# Substitutions in a nanobody designed against Rpo4

The starting design is a 115-residue nanobody against Rpo4, a DNA-directed RNA polymerase subunit from a Candidatus Bathyarchaeota archaeon. All structures and outcomes here are computed predictions, untested by experiment.

Target sequence: MGIKKISETDITVSEALEILLKQEDLKQYQKLVLEYLKEVSKLPADKAKKLVEELMKETGLSRKEAVILVNILPRSKHEIMAILSGGRDKEFLTLEKAEKIKSIIDKYV

Starting design: QLQLVESGGGLVQAGGSMRLSCAASRNIEDFLVGWHRQAPGKQRELVAKIRFKAAEYADSVKGRFTISRDNTKNTVYLQMNSLKVEDTAVYYCAADDDDDDKRYWGQGTQVTVSS

Numbering runs sequentially along each chain, not by an antibody scheme. Residues belong to the binder unless identified as the target's.

The nanobody sits mainly on its second binding loop, CDR2. Arg51 lies along the target's Gly60, Leu61 and Ser62, hydrogen bonding to the glycine's backbone, while Phe52 rests on target Met56 and Ala54 on target Thr59. Lys49, Glu56, Ala58 and the framework residue Leu46 gather around target Phe92. Glu56 also forms a salt bridge with target Lys97, whose positive charge lies close to that of the binder's Lys49. In the acidic CDR3, Asp98 pairs with target Arg88, and Asp101 with target Lys64 and Arg88.

Design 1. Asp30Glu + Tyr57Asn + Asp98Glu + Lys102Trp ranks higher than the starting design. Glu98 gives up the aspartate's contacts with target Ser62 and Arg88, and Asp96 now pairs with that arginine. Some contact with target Glu91 and Phe92 also disappears. The other substituted positions touch the target little or not at all, before or after, so the contacts do not clearly explain the gain. All four substitutions carry forward.

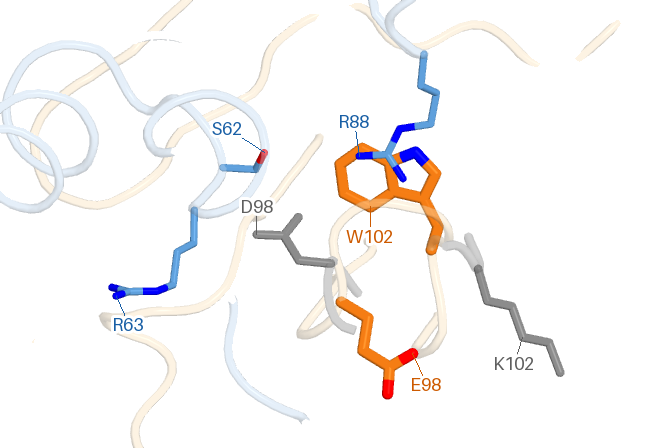
Asp98Glu and Lys102Trp with target Ser62, Arg63 and Arg88, showing old side chains in gray, new ones in orange and target residues in blue. The close-ups each come from a single predicted structure, whose polar contacts are dashed; the text follows the consensus of the predictions, so the two can differ.

Design 2. With Lys49Tyr + Arg51His + Ala54Val, predicted affinity falls relative to the best design so far. Tyr49 replaces the like-charge encounter with target Lys97 by a hydrogen bond, but forfeits the salt bridge that Lys49 now makes with target Asp89. His51 hydrogen bonds to the backbone of target Gly60 and Leu61 but no longer reaches target Ser62, and Val54 adds contact with target Gly60. The lost charge pair and shorter reach may outweigh these additions. Design 1 is kept.

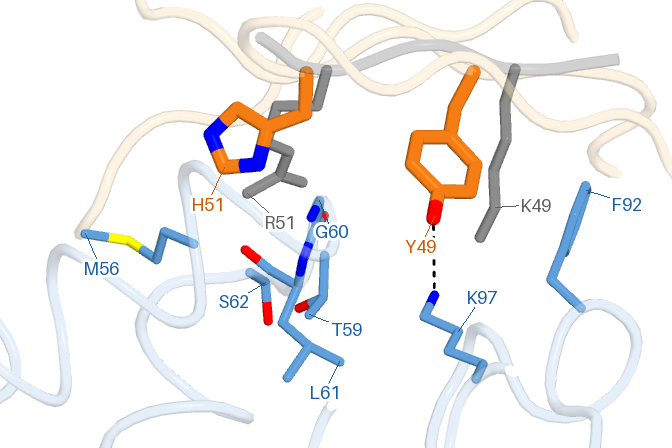
Arg51His and Lys49Tyr with target Gly60, Leu61, Ser62, Phe92 and Lys97.

Design 3. Leu32Tyr + Lys53Gln + Ala58Ser is a far poorer predicted binder. The nanobody can no longer be placed reliably, so only the old contacts offer clues. Neutral glutamine cannot keep the salt bridge from Lys53 to target Glu58, and tyrosine adds bulk where Leu32 only grazes target Arg88 and Asp89. Ala58 has little contact to lose. The effects cannot be separated, and none of the substitutions is retained.

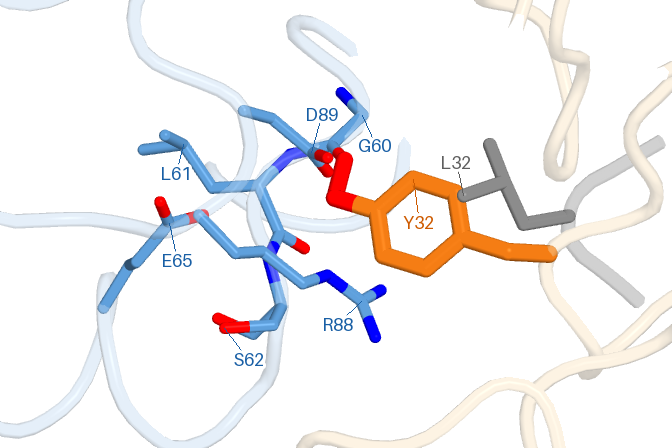
Leu32Tyr with target Ser62, Glu65, Arg88 and Asp89.

Design 4. Phe52Met + Lys53Gln + Asp99Ser is inferior by the score. The Phe52 ring lies against target Met56 and Lys57, whereas methionine only brushes them. Gln53 leans on target Lys57 in place of the lysine's salt bridge with target Glu58, and position 99 contributes little either way. Looser packing and the missing charge pair are plausible causes, despite new contacts from Leu32, Leu46 and Arg51.

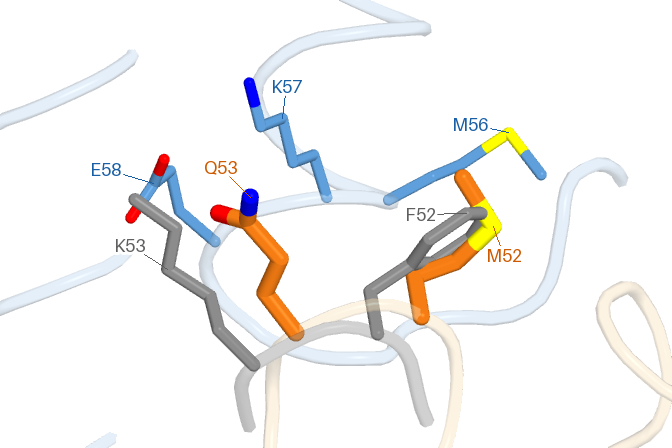
Lys53Gln and Phe52Met with target Met56, Lys57 and Glu58.

Design 5. Arg51Lys, on its own, ranks far lower than design 1. Arginine lies against target Gly60 and Ser62, while the lysine variant has no dependable binding geometry. Both side chains are positive, so charge alone is not enough. Arginine's flat guanidinium group, with its several hydrogen bond donors, probably fits this stretch of target backbone in a way that lysine's amine cannot.

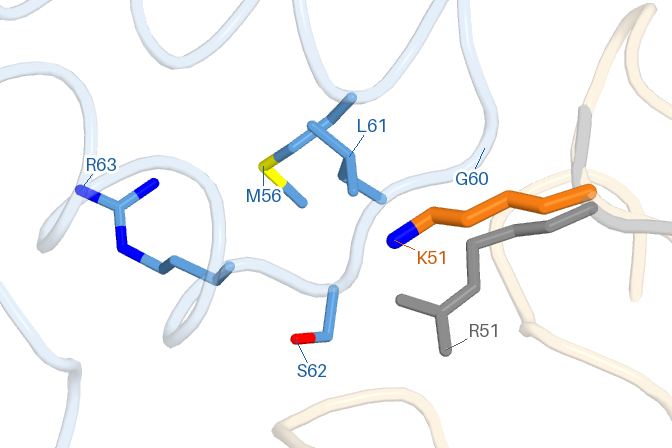
Arg51Lys with target Gly60, Leu61, Ser62 and Arg63.

Design 6. For Arg51Trp + Glu56Arg + Asp100Glu, predicted affinity falls sharply. No trustworthy complex emerges. Arg56 puts a positive charge where glutamate pairs with target Lys97, and Glu100 lengthens a side chain that only skims target Arg88. Given design 5, however, the leading suspect is the exchange of Arg51 for a bulky, rigid ring.

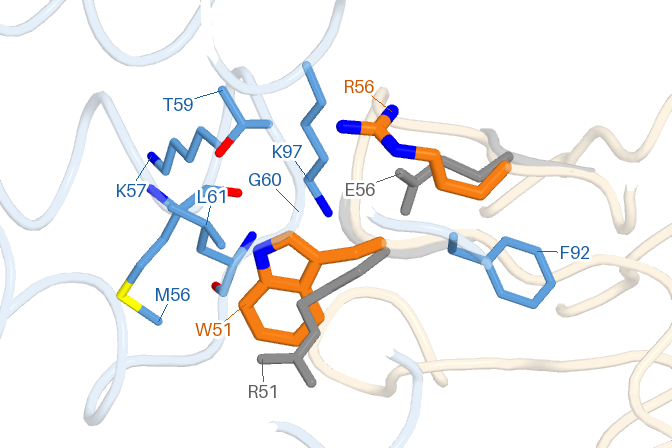
Arg51Trp and Glu56Arg laid onto the earlier design's pose, with target Gly60, Leu61, Phe92 and Lys97.

Design 7. Lys53Arg + Glu56Asp + Asn57Tyr + Trp102Lys ranks about level with the best design so far. Arg53 keeps the salt bridge to target Glu58 and Asp56 the one to target Lys97, which may be why these swaps are tolerated. Positions 57 and 102 stay peripheral. Lys49 and Asp96 lose their salt bridges, perhaps offset by added contact around target Glu91 and Phe92. Design 1 remains the parent.

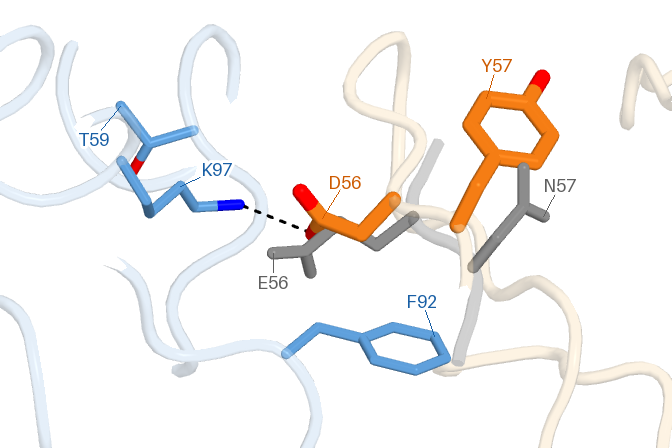
Glu56Asp and Asn57Tyr with target Thr59, Phe92 and Lys97.

Design 8. Ala54Asn + Glu56Phe + Asp96Gln is far inferior by the score. Its placement is too uncertain to read new contacts from. The substitutions remove the acidic partners of target Lys97 and Arg88, and put a larger, polar side chain where Ala54 meets target Thr59. Any of these could contribute.

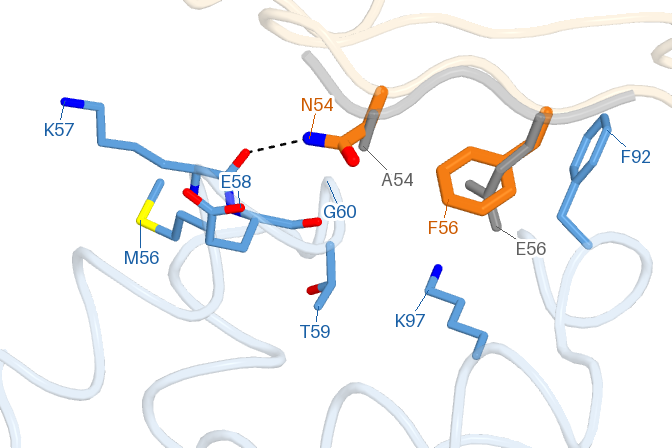
Ala54Asn and Glu56Phe with target Thr59, Gly60, Phe92 and Lys97.

Design 9. Lys49Tyr + Arg51Trp + Asp100Gln gives a much poorer predicted binder. It has no reliable orientation on the target. Tyr49 removes the charge that pairs with target Asp89, and Gln100 removes an acid near target Arg88. Arg51Trp is shared with design 6, which again suggests that tryptophan cannot stand in for arginine, though neither design tests it alone.

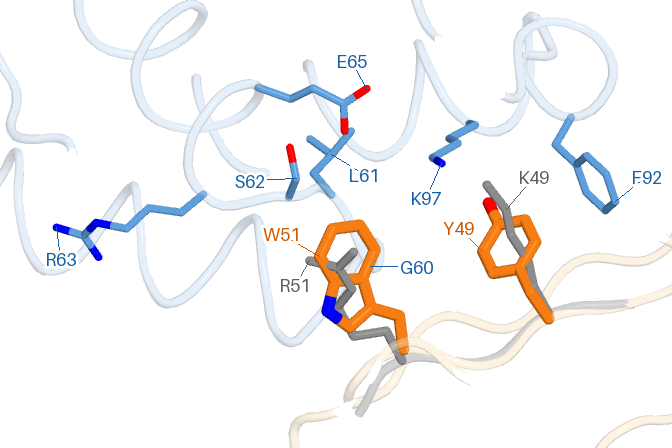
Arg51Trp and Lys49Tyr laid onto the earlier design's pose, with target Gly60, Ser62, Phe92 and Lys97.

Design 10. Phe52Met alone ranks lower than design 1. Methionine stays against target Lys57 but loses the ring's contact with target Met56. The neighboring Arg51 picks up that contact and lets go of target Ser62. This isolates one part of design 4 and suggests that a broad aromatic ring covers the patch better than a flexible hydrophobic chain.

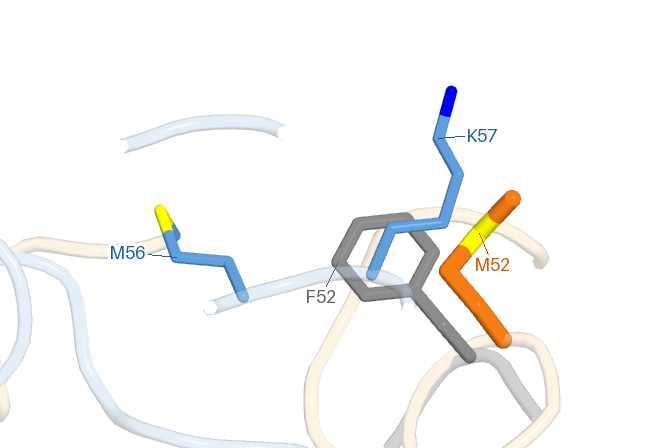
Phe52Met with target Met56 and Lys57.

Design 11. Glu56Arg leaves predicted affinity about unchanged. The nanobody shifts, and Arg56 trades the salt bridge with target Lys97 for one with target Glu91, also bonding to that residue's backbone and staying against target Phe92. Glu30 now pairs with target Arg63, while Lys49 parts from target Asp89. Finding a new partner seems to compensate for the charge reversal, so this substitution by itself does not account for design 6. It is not carried forward.

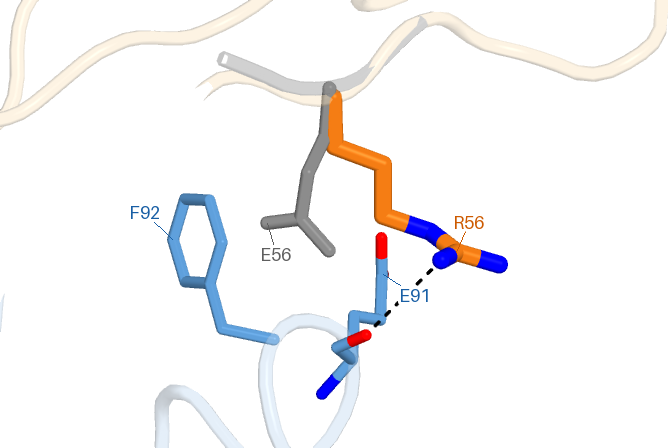
Glu56Arg with target Glu91 and Phe92, the old binder laid onto the new pose.

Design 12. Phe52Gly + Glu56Asp + Asn57Tyr + Trp102Lys is a poorer predicted binder than design 1. The modelled complex is uncertain, but the last three substitutions also occur in design 7, which holds level. That points to Phe52Gly, which removes the side chain covering target Met56 and Lys57 and may make CDR2 more flexible.

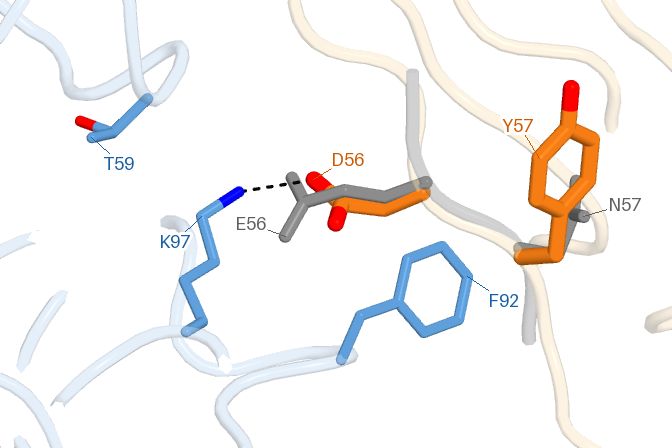
Glu56Asp and Asn57Tyr with target Thr59, Phe92 and Lys97.

Design 13. With Glu56Asp + Ala58His + Asp101Glu, predicted affinity rises. Where alanine scarcely reaches target Phe92, His58 lies against both target Glu91 and Phe92. Asp56 preserves the salt bridge with target Lys97, and position 101 stays at the fringe of target Arg88. The histidine ring's added surface is the likeliest reason, although it is not tested alone. All three substitutions join the best design so far.

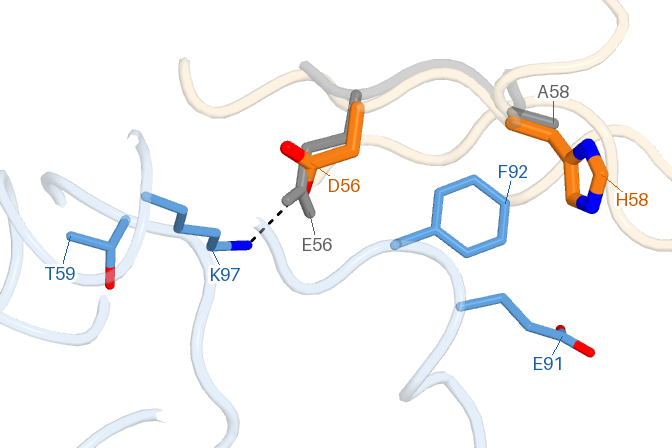
Glu56Asp and Ala58His with target Glu91, Phe92 and Lys97.

Design 14. Phe52Val + Asp96Ser + Glu101Arg ranks far below design 13. No convincing placement is found. Valine offers less surface than phenylalanine to target Met56 and Lys57. Serine cannot keep the salt bridge to target Arg88, and Arg101 may bring a repelling charge near that same residue. Both packing and charge matching could therefore suffer.

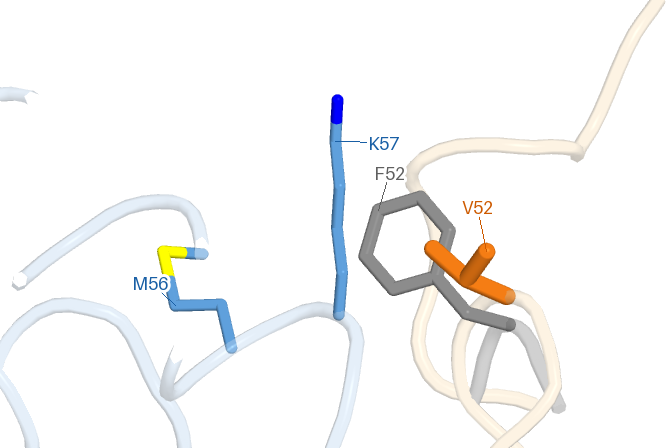
Phe52Val with target Met56 and Lys57.

Design 15. Asn57Trp + His58Leu + Asp96Tyr is far inferior by the score, and design 13 is kept. The new contacts cannot be assigned with confidence. Leucine replaces the ring lying on target Glu91 and Phe92, tryptophan adds bulk beside it, and tyrosine removes the acid paired with target Arg88. Every replacement of Asp96 accompanies a large drop, but always alongside other changes, and design 7 loses its salt bridge at no net cost. Its importance remains an inference.

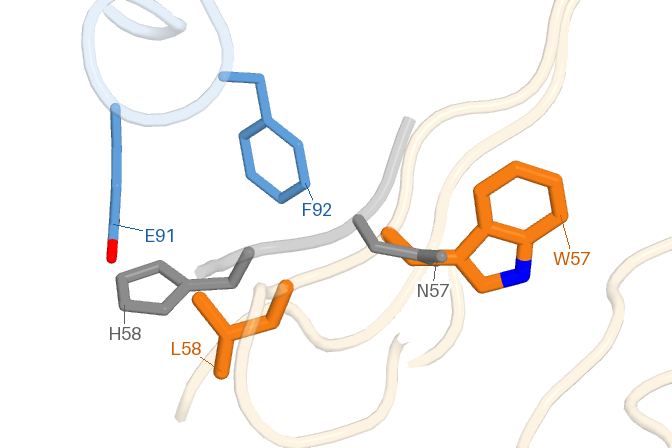
His58Leu and Asn57Trp with target Glu91 and Phe92.

Design 16. Glu98Asp is a better predicted binder than design 13 and is retained. Glutamate only grazes target Met56 and Arg63, whereas aspartate settles against target Ser62 and hydrogen bonds to the backbone of target Arg63. Arg51 gains a hydrogen bond to the backbone of target Leu61, and Lys49 is no longer close to target Lys97. With charge unchanged, the shorter side chain appears to fit better. This reverses a substitution from design 1, showing that a favorable combination can contain a change worth undoing.

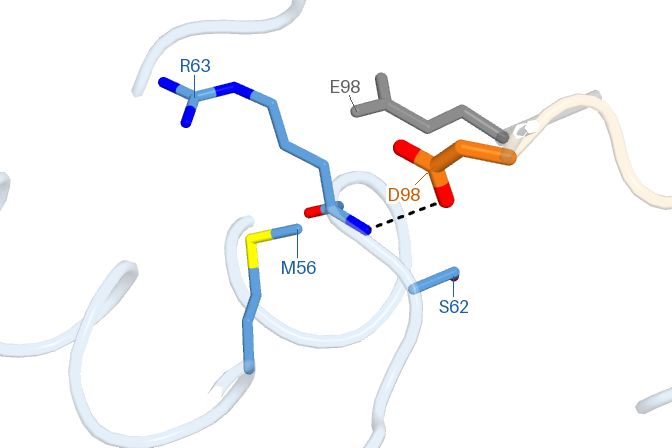
Glu98Asp with target Met56, Ser62 and Arg63.

Design 16 is the best overall and ranks far higher than the start, with moderate confidence in its predicted interface. Its net changes are Asp30Glu + Glu56Asp + Tyr57Asn + Ala58His + Asp101Glu + Lys102Trp.

Final design: QLQLVESGGGLVQAGGSMRLSCAASRNIEEFLVGWHRQAPGKQRELVAKIRFKAADNHDSVKGRFTISRDNTKNTVYLQMNSLKVEDTAVYYCAADDDDDEWRYWGQGTQVTVSS

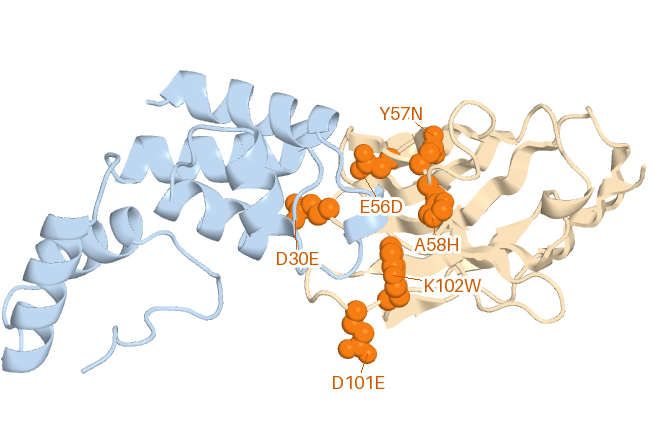
The final complex, with the target in pale blue, the binder in pale orange and side chains that differ from the start as orange spheres.

Against this target, the predictions favor an interface built on CDR2. The clearest preferences come from single substitutions: arginine at 51 along the target's Gly60 to Ser62 loop, phenylalanine at 52 over target Met56 and Lys57, and, in CDR3, a short aspartate at 98 beside target Ser62 and Arg63.

Less directly, they favor matched charges, with Lys49 facing target Asp89, a positive residue at 53 facing target Glu58, and Asp96 facing target Arg88. In the final complex Asp100 also pairs with that arginine, and Trp102 rests against it. Ala54 meets target Thr59, while Leu46, Lys49, Asp56 and the ring of His58 surround target Phe92. Position 56 is more forgiving, accepting either acid, or arginine with a shift in pose.

The predictions argue against replacing Arg51, even with lysine, removing the ring at 52, or lengthening Asp98. Removing the charge at 49, 53 or 96 also looks unfavorable, though that evidence comes only from combined substitutions.